# Interface edits in a minibinder against Salipiger GTP-binding protein Era

The target is the GTP-binding protein Era from Salipiger, possibly a single domain of it.

Target sequence: MTMALATMAGAETLYVPTIHALQGDGSYRDSPLKGSEQGVSLGECQSQAKRWKAKNAQAIALAQESLGGARRDAAIEVSCEKL

Starting binder sequence: SESEADRADREADEAQERRDALAGLPLIARVRRLIRRNRRELRRALRRAEASKASEERIEALEDAVENMQNMLDYIRPQ

All structures and outcomes here are computational predictions, and none has been measured in a laboratory.

## Helix 3 and helix 2 of the binder

In round 1, the N68S and Y75I variant is predicted to bind less strongly than the starting design. Binder N68 originally hydrogen-bonds to the backbone of target K55, while the Y75 ring rests against target I19, S31 and W52. The shorter replacements may fail to reach these partners, but the variant cannot be placed reliably and neither edit is tested alone. The starting design remains the parent sequence.

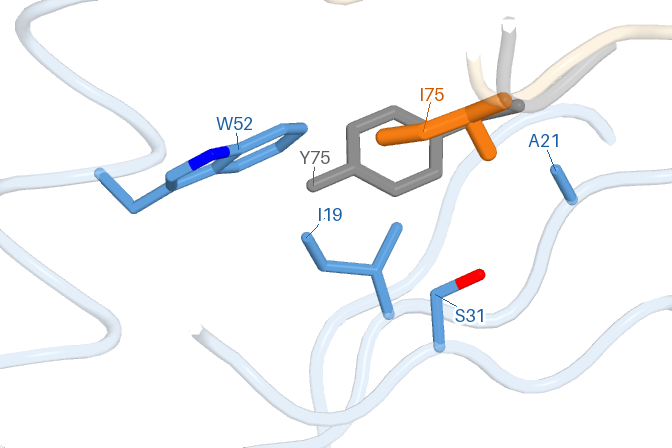
Y75I is shown with target I19, A21, S31 and W52, with the old side chain gray, the new one orange and target residues blue. These views use one predicted model apiece and draw its polar contacts as dashes; some don't hold up in repeat predictions, and the text doesn't count them.

In round 2, R30L is predicted to reduce affinity sharply compared with the parent sequence. Binder R30, in helix 2, hydrogen-bonds to the backbone of target S66, which a leucine side chain cannot do. A polar residue may suit this position better, although the variant has no dependable pose to support that inference. The edit is dropped.

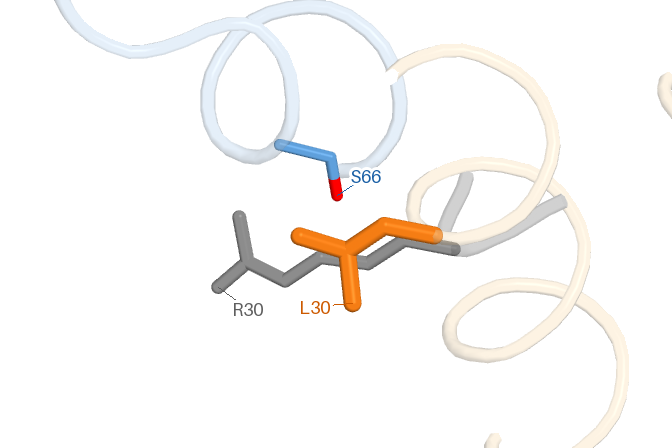
Binder edit R30L is shown beside target S66.

If the binder undergoes N38K, as in round 3, its complex with the target is expected to form much more readily. Both asparagine and lysine lie against target L62, so the local contacts do not explain the gain. Elsewhere, binder I35 and M72 now reach target A63 and binder M69 reaches target L62, suggesting that both helices sit more snugly. N38K enters the parent sequence.

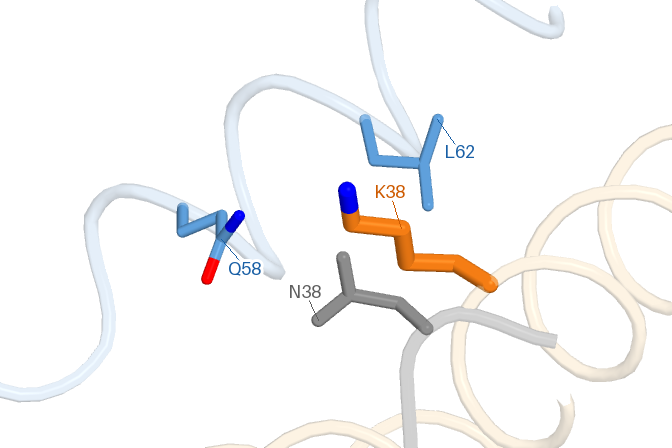
Binder edit N38K is shown with target Q58 and L62.

## The binder's loops and adjoining helices

In round 4, the computed binding call for L25D, L27Y and I76F is a gain. Binder L27 touches target L67, A70 and R71, whereas tyrosine lies across target L22, Q23, G24, S66 and L67 and hydrogen-bonds to the backbone of A63. Binder F76 keeps the isoleucine's contact with target I76 and adds target A21 and A63. Binder D25 gives up the leucine's packing but still bonds to the backbone of target G24.

Both new rings span a target strand and helix, which plausibly helps, though no edit can be credited individually. All three are carried forward.

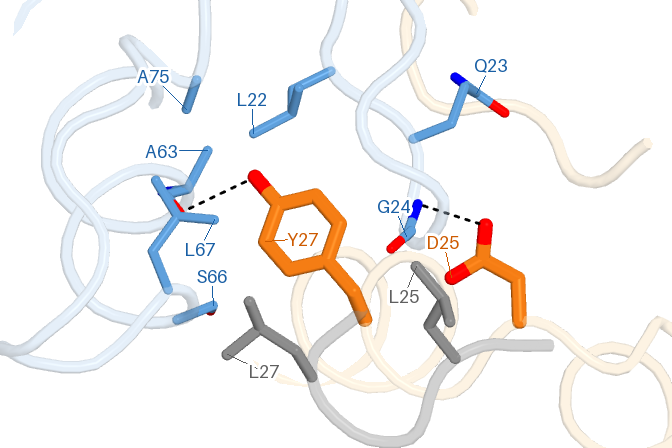
L27Y and L25D are shown with target L22, Q23, G24, A63, S66 and L67.

Round 5 combines M72L, F76E and R77Y, a likely setback in the prediction. Binder L72 lacks the methionine's contact with target A59, and the binder shifts on the target. Its E76 turns toward target I19, Q23 and S31, while Y77 takes over the contacts that F76 made with target A21 and I76. The rearrangement suggests that this nonpolar patch prefers a ring to a carboxylate. The parent sequence is kept.

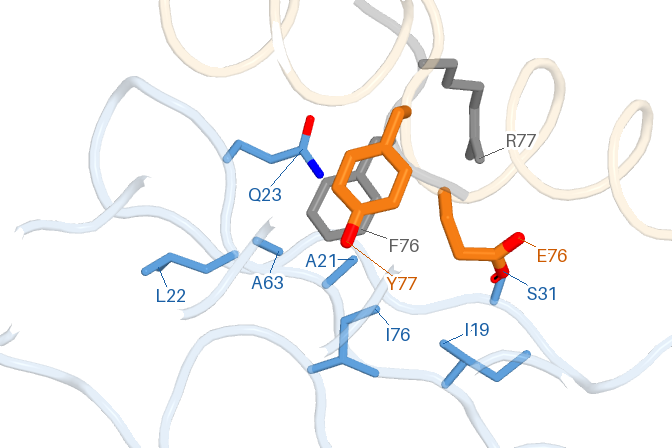
F76E and R77Y are shown with target I19, A21, Q23, S31, A63 and I76.

Once N68Y, M69I and Y75S are introduced in round 6, the binder is modelled to hold the target far more loosely. In the parent sequence, these helix 3 residues cover target K55 and N56, Q58 and A59, and I19, S31 and W52, respectively. Serine would leave much of the tyrosine's site empty, but no reliable pose emerges, so the cause is uncertain. None of the edits is retained.

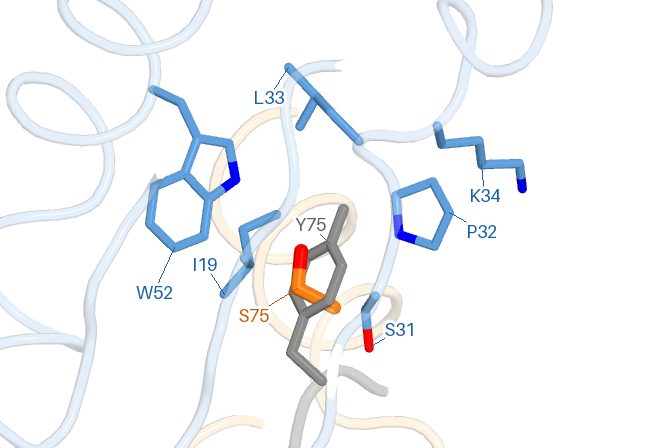
Y75S is shown with target I19, S31, K34 and W52.

## Around target Q58, L62 and A63

The M69H and R77E variant of round 7 is predicted to bind more strongly. Binder H69 keeps the methionine's packing against target Q58 and A59 and adds a hydrogen bond to Q58. Binder R77 sits close to the likewise positive target R29 and bonds to target S31, whereas E77 only grazes target Q23 and R29. The new hydrogen bond, relief of charge repulsion, or both may account for the gain. Both edits join the parent sequence.

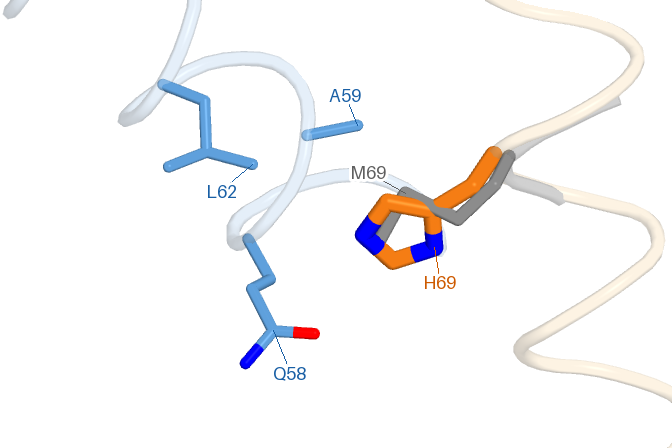
M69H is shown with target Q58, A59 and L62.

In round 8, K38F with H69F is predicted to reduce affinity greatly relative to the parent sequence. Both rings preserve the existing packing, and binder F69 also reaches target L62, but it cannot hydrogen-bond to target Q58. The bonds from binder Y27 and N68 to the target backbone also disappear. Extra nonpolar bulk appears to be a poor exchange for these polar contacts, and the pair is discarded.

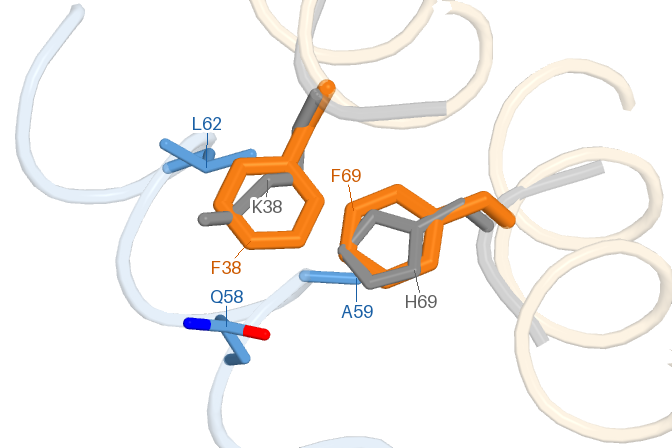
H69F and K38F are shown with target Q58, A59 and L62.

If the binder takes D25M, D74N and F76S in round 9, the complex is expected to form far less readily. In the parent sequence, binder D25 bonds to the backbone of target G24, D74 only brushes target R29, and F76 covers target A21, A63 and I76. Removing the ring from that nonpolar patch is a plausible cause, but the edits are confounded and the variant's placement is uncertain. The parent sequence stands.

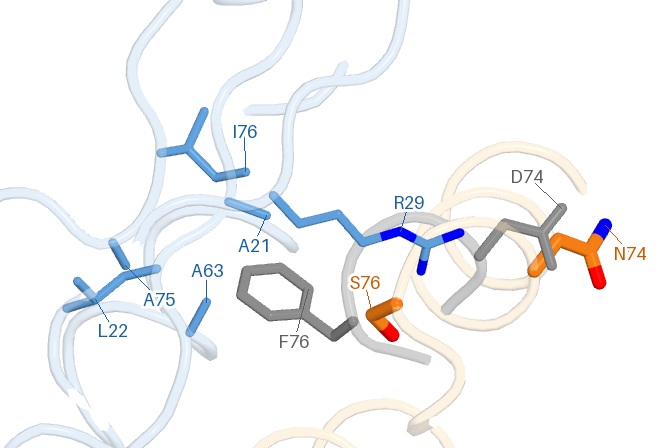
F76S and D74N, laid onto the parent sequence's pose, are shown with target A21, R29, A63 and I76.

The predicted binding call for K38T in round 10 is no change. Threonine keeps the contact with target L62 and gives up the one with target Q58. Since a small neutral residue serves about as well as lysine, the gain in round 3 is unlikely to depend on positive charge or length. K38 is retained.

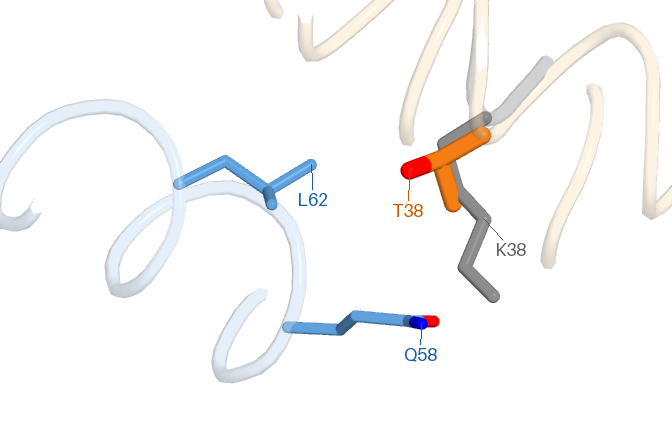
K38T is shown with target Q58 and L62.

In round 11, I28L with F76M is likely a large setback for predicted binding. Binder I28 rests on target Q23, which leucine hardly reaches. Binder M76 still meets target A63 and I76 but misses A21, and binder Y27 loses its hydrogen bond. A flexible chain may fill the patch less well than a ring, although the change at position 28 could matter as much. Neither edit is kept.

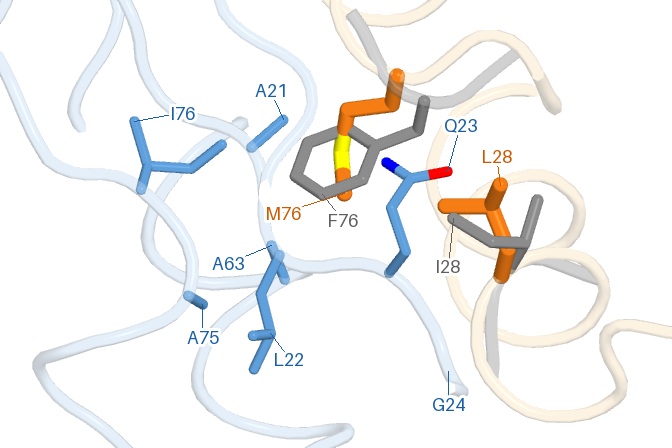
F76M and I28L are shown with target A21, L22, Q23, A63 and I76.

## Around target W52, K55 and N56

With M72F in place in round 12, the binder is predicted to hold the target about as before. Phenylalanine keeps the methionine's contacts with target W52, N56 and A59 and extends to target I60 and I76. Meanwhile, binder Y27 loses its hydrogen bond and binder N68 leaves target N56, so gains and losses may cancel. M72 stays in the parent sequence.

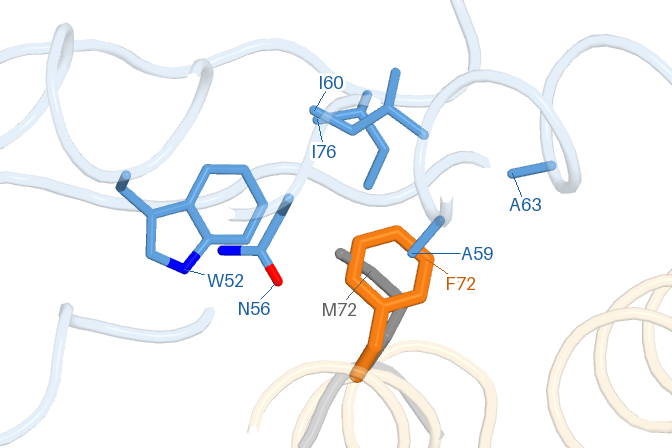
M72F is shown with target W52, N56, A59, I60 and I76.

The R30P, N68D and H69M variant of round 13 is expected to bind much less strongly. Binder D68 trades a hydrogen bond to the backbone of target K55 for a salt bridge with that residue, and M69 loses target Q58. Binder P30 scarcely meets target S66, and proline, which lacks an amide hydrogen, may distort helix 2. Whichever change is responsible, the salt bridge does not compensate, and the set is rejected.

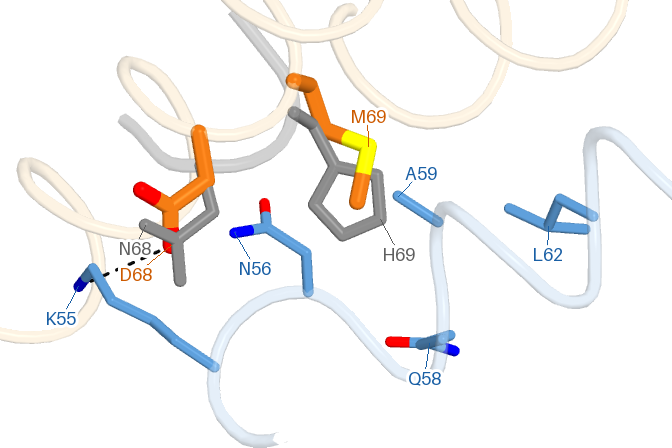
N68D and H69M are shown with target K55, N56, Q58 and A59.

## The target strand near Q23 and the helix from Q58 to L67

In round 14, Y27F with Y75L is predicted to lower affinity markedly compared with the parent sequence. Without the hydroxyl, binder F27 loses the bond to the backbone of target A63, and it no longer touches target S66. Binder L75 keeps target I19 and W52 but misses S31. Either tyrosine may supply a fit that a purely nonpolar residue lacks, and both are retained.

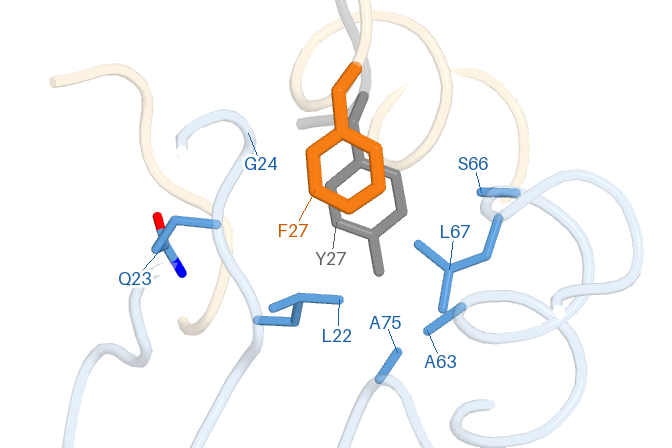
Y27F is shown with target Q23, G24, A63, S66 and L67.

If the binder undergoes R30S and E77W in round 15, the modelled complex forms less readily. Binder S30 replaces packing against target S66 with a hydrogen bond. Unlike the largely free glutamate, W77 bonds to the backbone of target L22 and lies on target A21, A63 and I76, the patch that binder F76 uses. Binder D25 and Y27 lose their hydrogen bonds, perhaps because the bulky indole disturbs the surrounding fit. The edits are dropped.

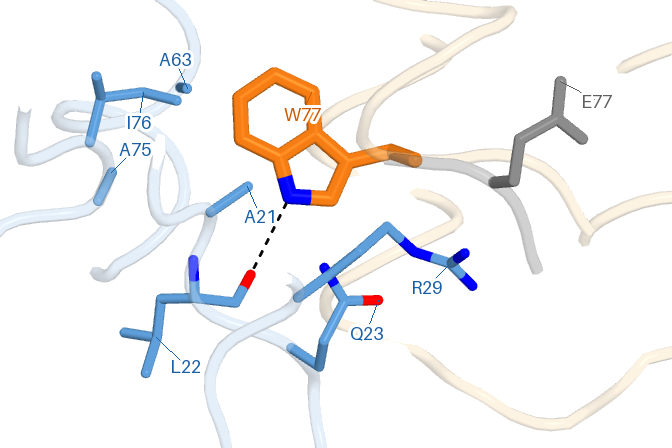
E77W is shown with target A21, L22, Q23, R29, A63 and I76.

The computed binding call for V31N in round 16 is a loss. Asparagine still contacts target A63 and S66, and a backbone hydrogen bond to S66 appears, but binder Y27 loses its bond to target A63. Burying an amide in place of valine probably costs more in desolvation than it returns. V31 is kept.

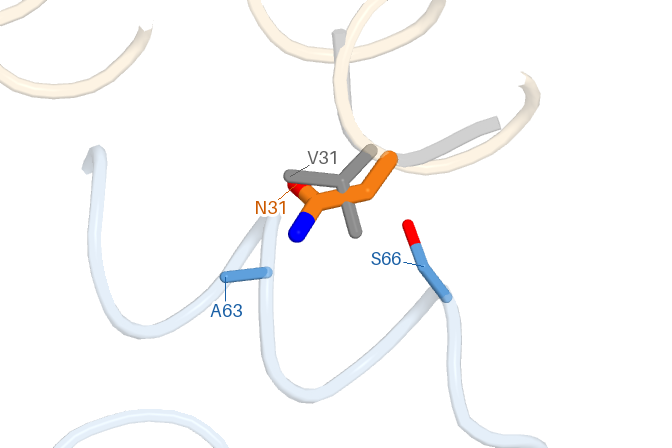
V31N is shown with target A63 and S66.

In round 17, K38R is likely a wash for predicted binding. Arginine rests against target L62 as lysine does, and exchanges packing against target Q58 for a hydrogen bond. That bond brings no evident benefit, consistent with a position that tolerates several side chains. The parent sequence is unchanged.

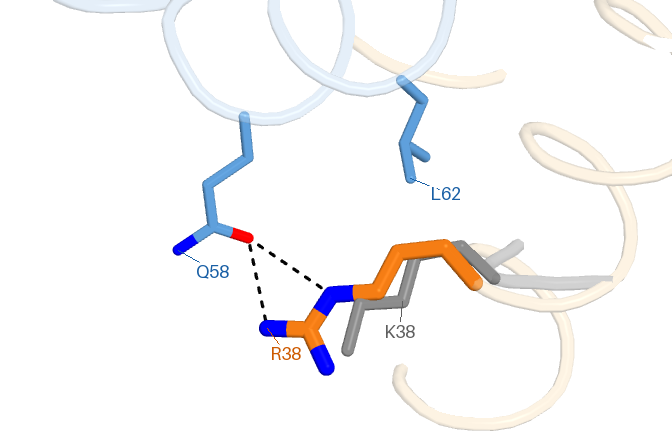
K38R is shown with target Q58 and L62.

Once Y27F and H69N are made in round 18, the binder is predicted to hold the target much more loosely. Binder F27 keeps the tyrosine's packing but cannot bond to the backbone of target A63. Binder N69 loses target Q58 and only skims A59, and binder N68 loses its bond to target K55. Both variants containing Y27F fare badly, which suggests a role for the hydroxyl, though neither isolates it. Neither edit is carried forward.

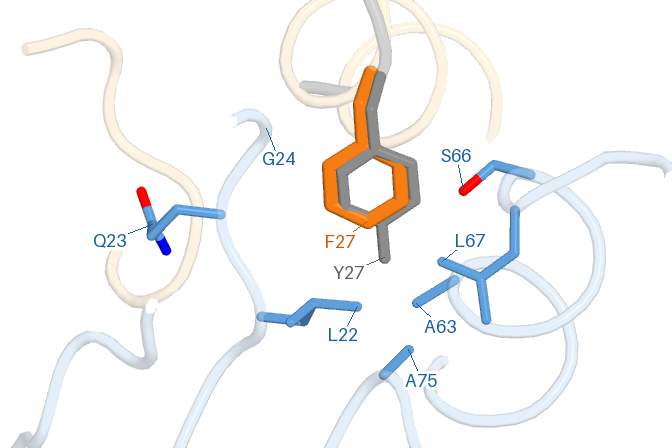
Y27F is shown with target L22, Q23, G24, A63, S66 and L67.

## What the predictions favor at this interface

The best design is the parent sequence established in round 7, carrying L25D, L27Y, N38K, M69H, I76F and R77E. It is predicted to bind far better than the starting design, and its interface is modelled with confidence.

Best binder sequence: SESEADRADREADEAQERRDALAGDPYIARVRRLIRRKRRELRRALRRAEASKASEERIEALEDAVENHQNMLDYFEPQ

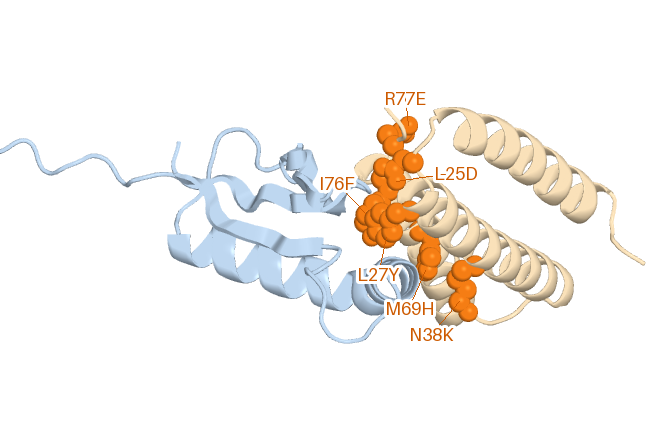
The whole complex is shown with the target pale blue, the binder pale orange and the side chains that differ from the start as orange spheres.

The predictions favor aromatic residues at three binder positions: Y27 across target Q23, G24, S66 and L67; Y75 against target I19, S31 and W52; and F76 on target A21, A63 and I76. They also favor hydrogen bonds from binder H69 to target Q58, and from binder D25, Y27 and N68 to the target backbone at G24, A63 and K55. These preferences rest on combined edits, and the Y27 bond, although missing from many poorer variants, is lost without net penalty under M72F.

Single edits favor nonpolar valine over asparagine at binder position 31 and arginine over leucine at position 30. Position 72 accepts either methionine or phenylalanine against target W52, N56 and A59. At position 38, beside target L62, lysine is strongly preferred to asparagine, with threonine and arginine serving about as well as lysine.

With less certainty, the predictions disfavor replacing the rings at binder positions 75 and 76 with smaller or charged residues, removing the Y27 hydroxyl, giving up H69, or placing proline in helix 2. At position 77 they lean toward a glutamate that makes little contact, over a positive charge near target R29 or a bulky ring competing for the F76 patch. Added contacts do not by themselves improve predicted binding, particularly when existing hydrogen bonds are lost along the way.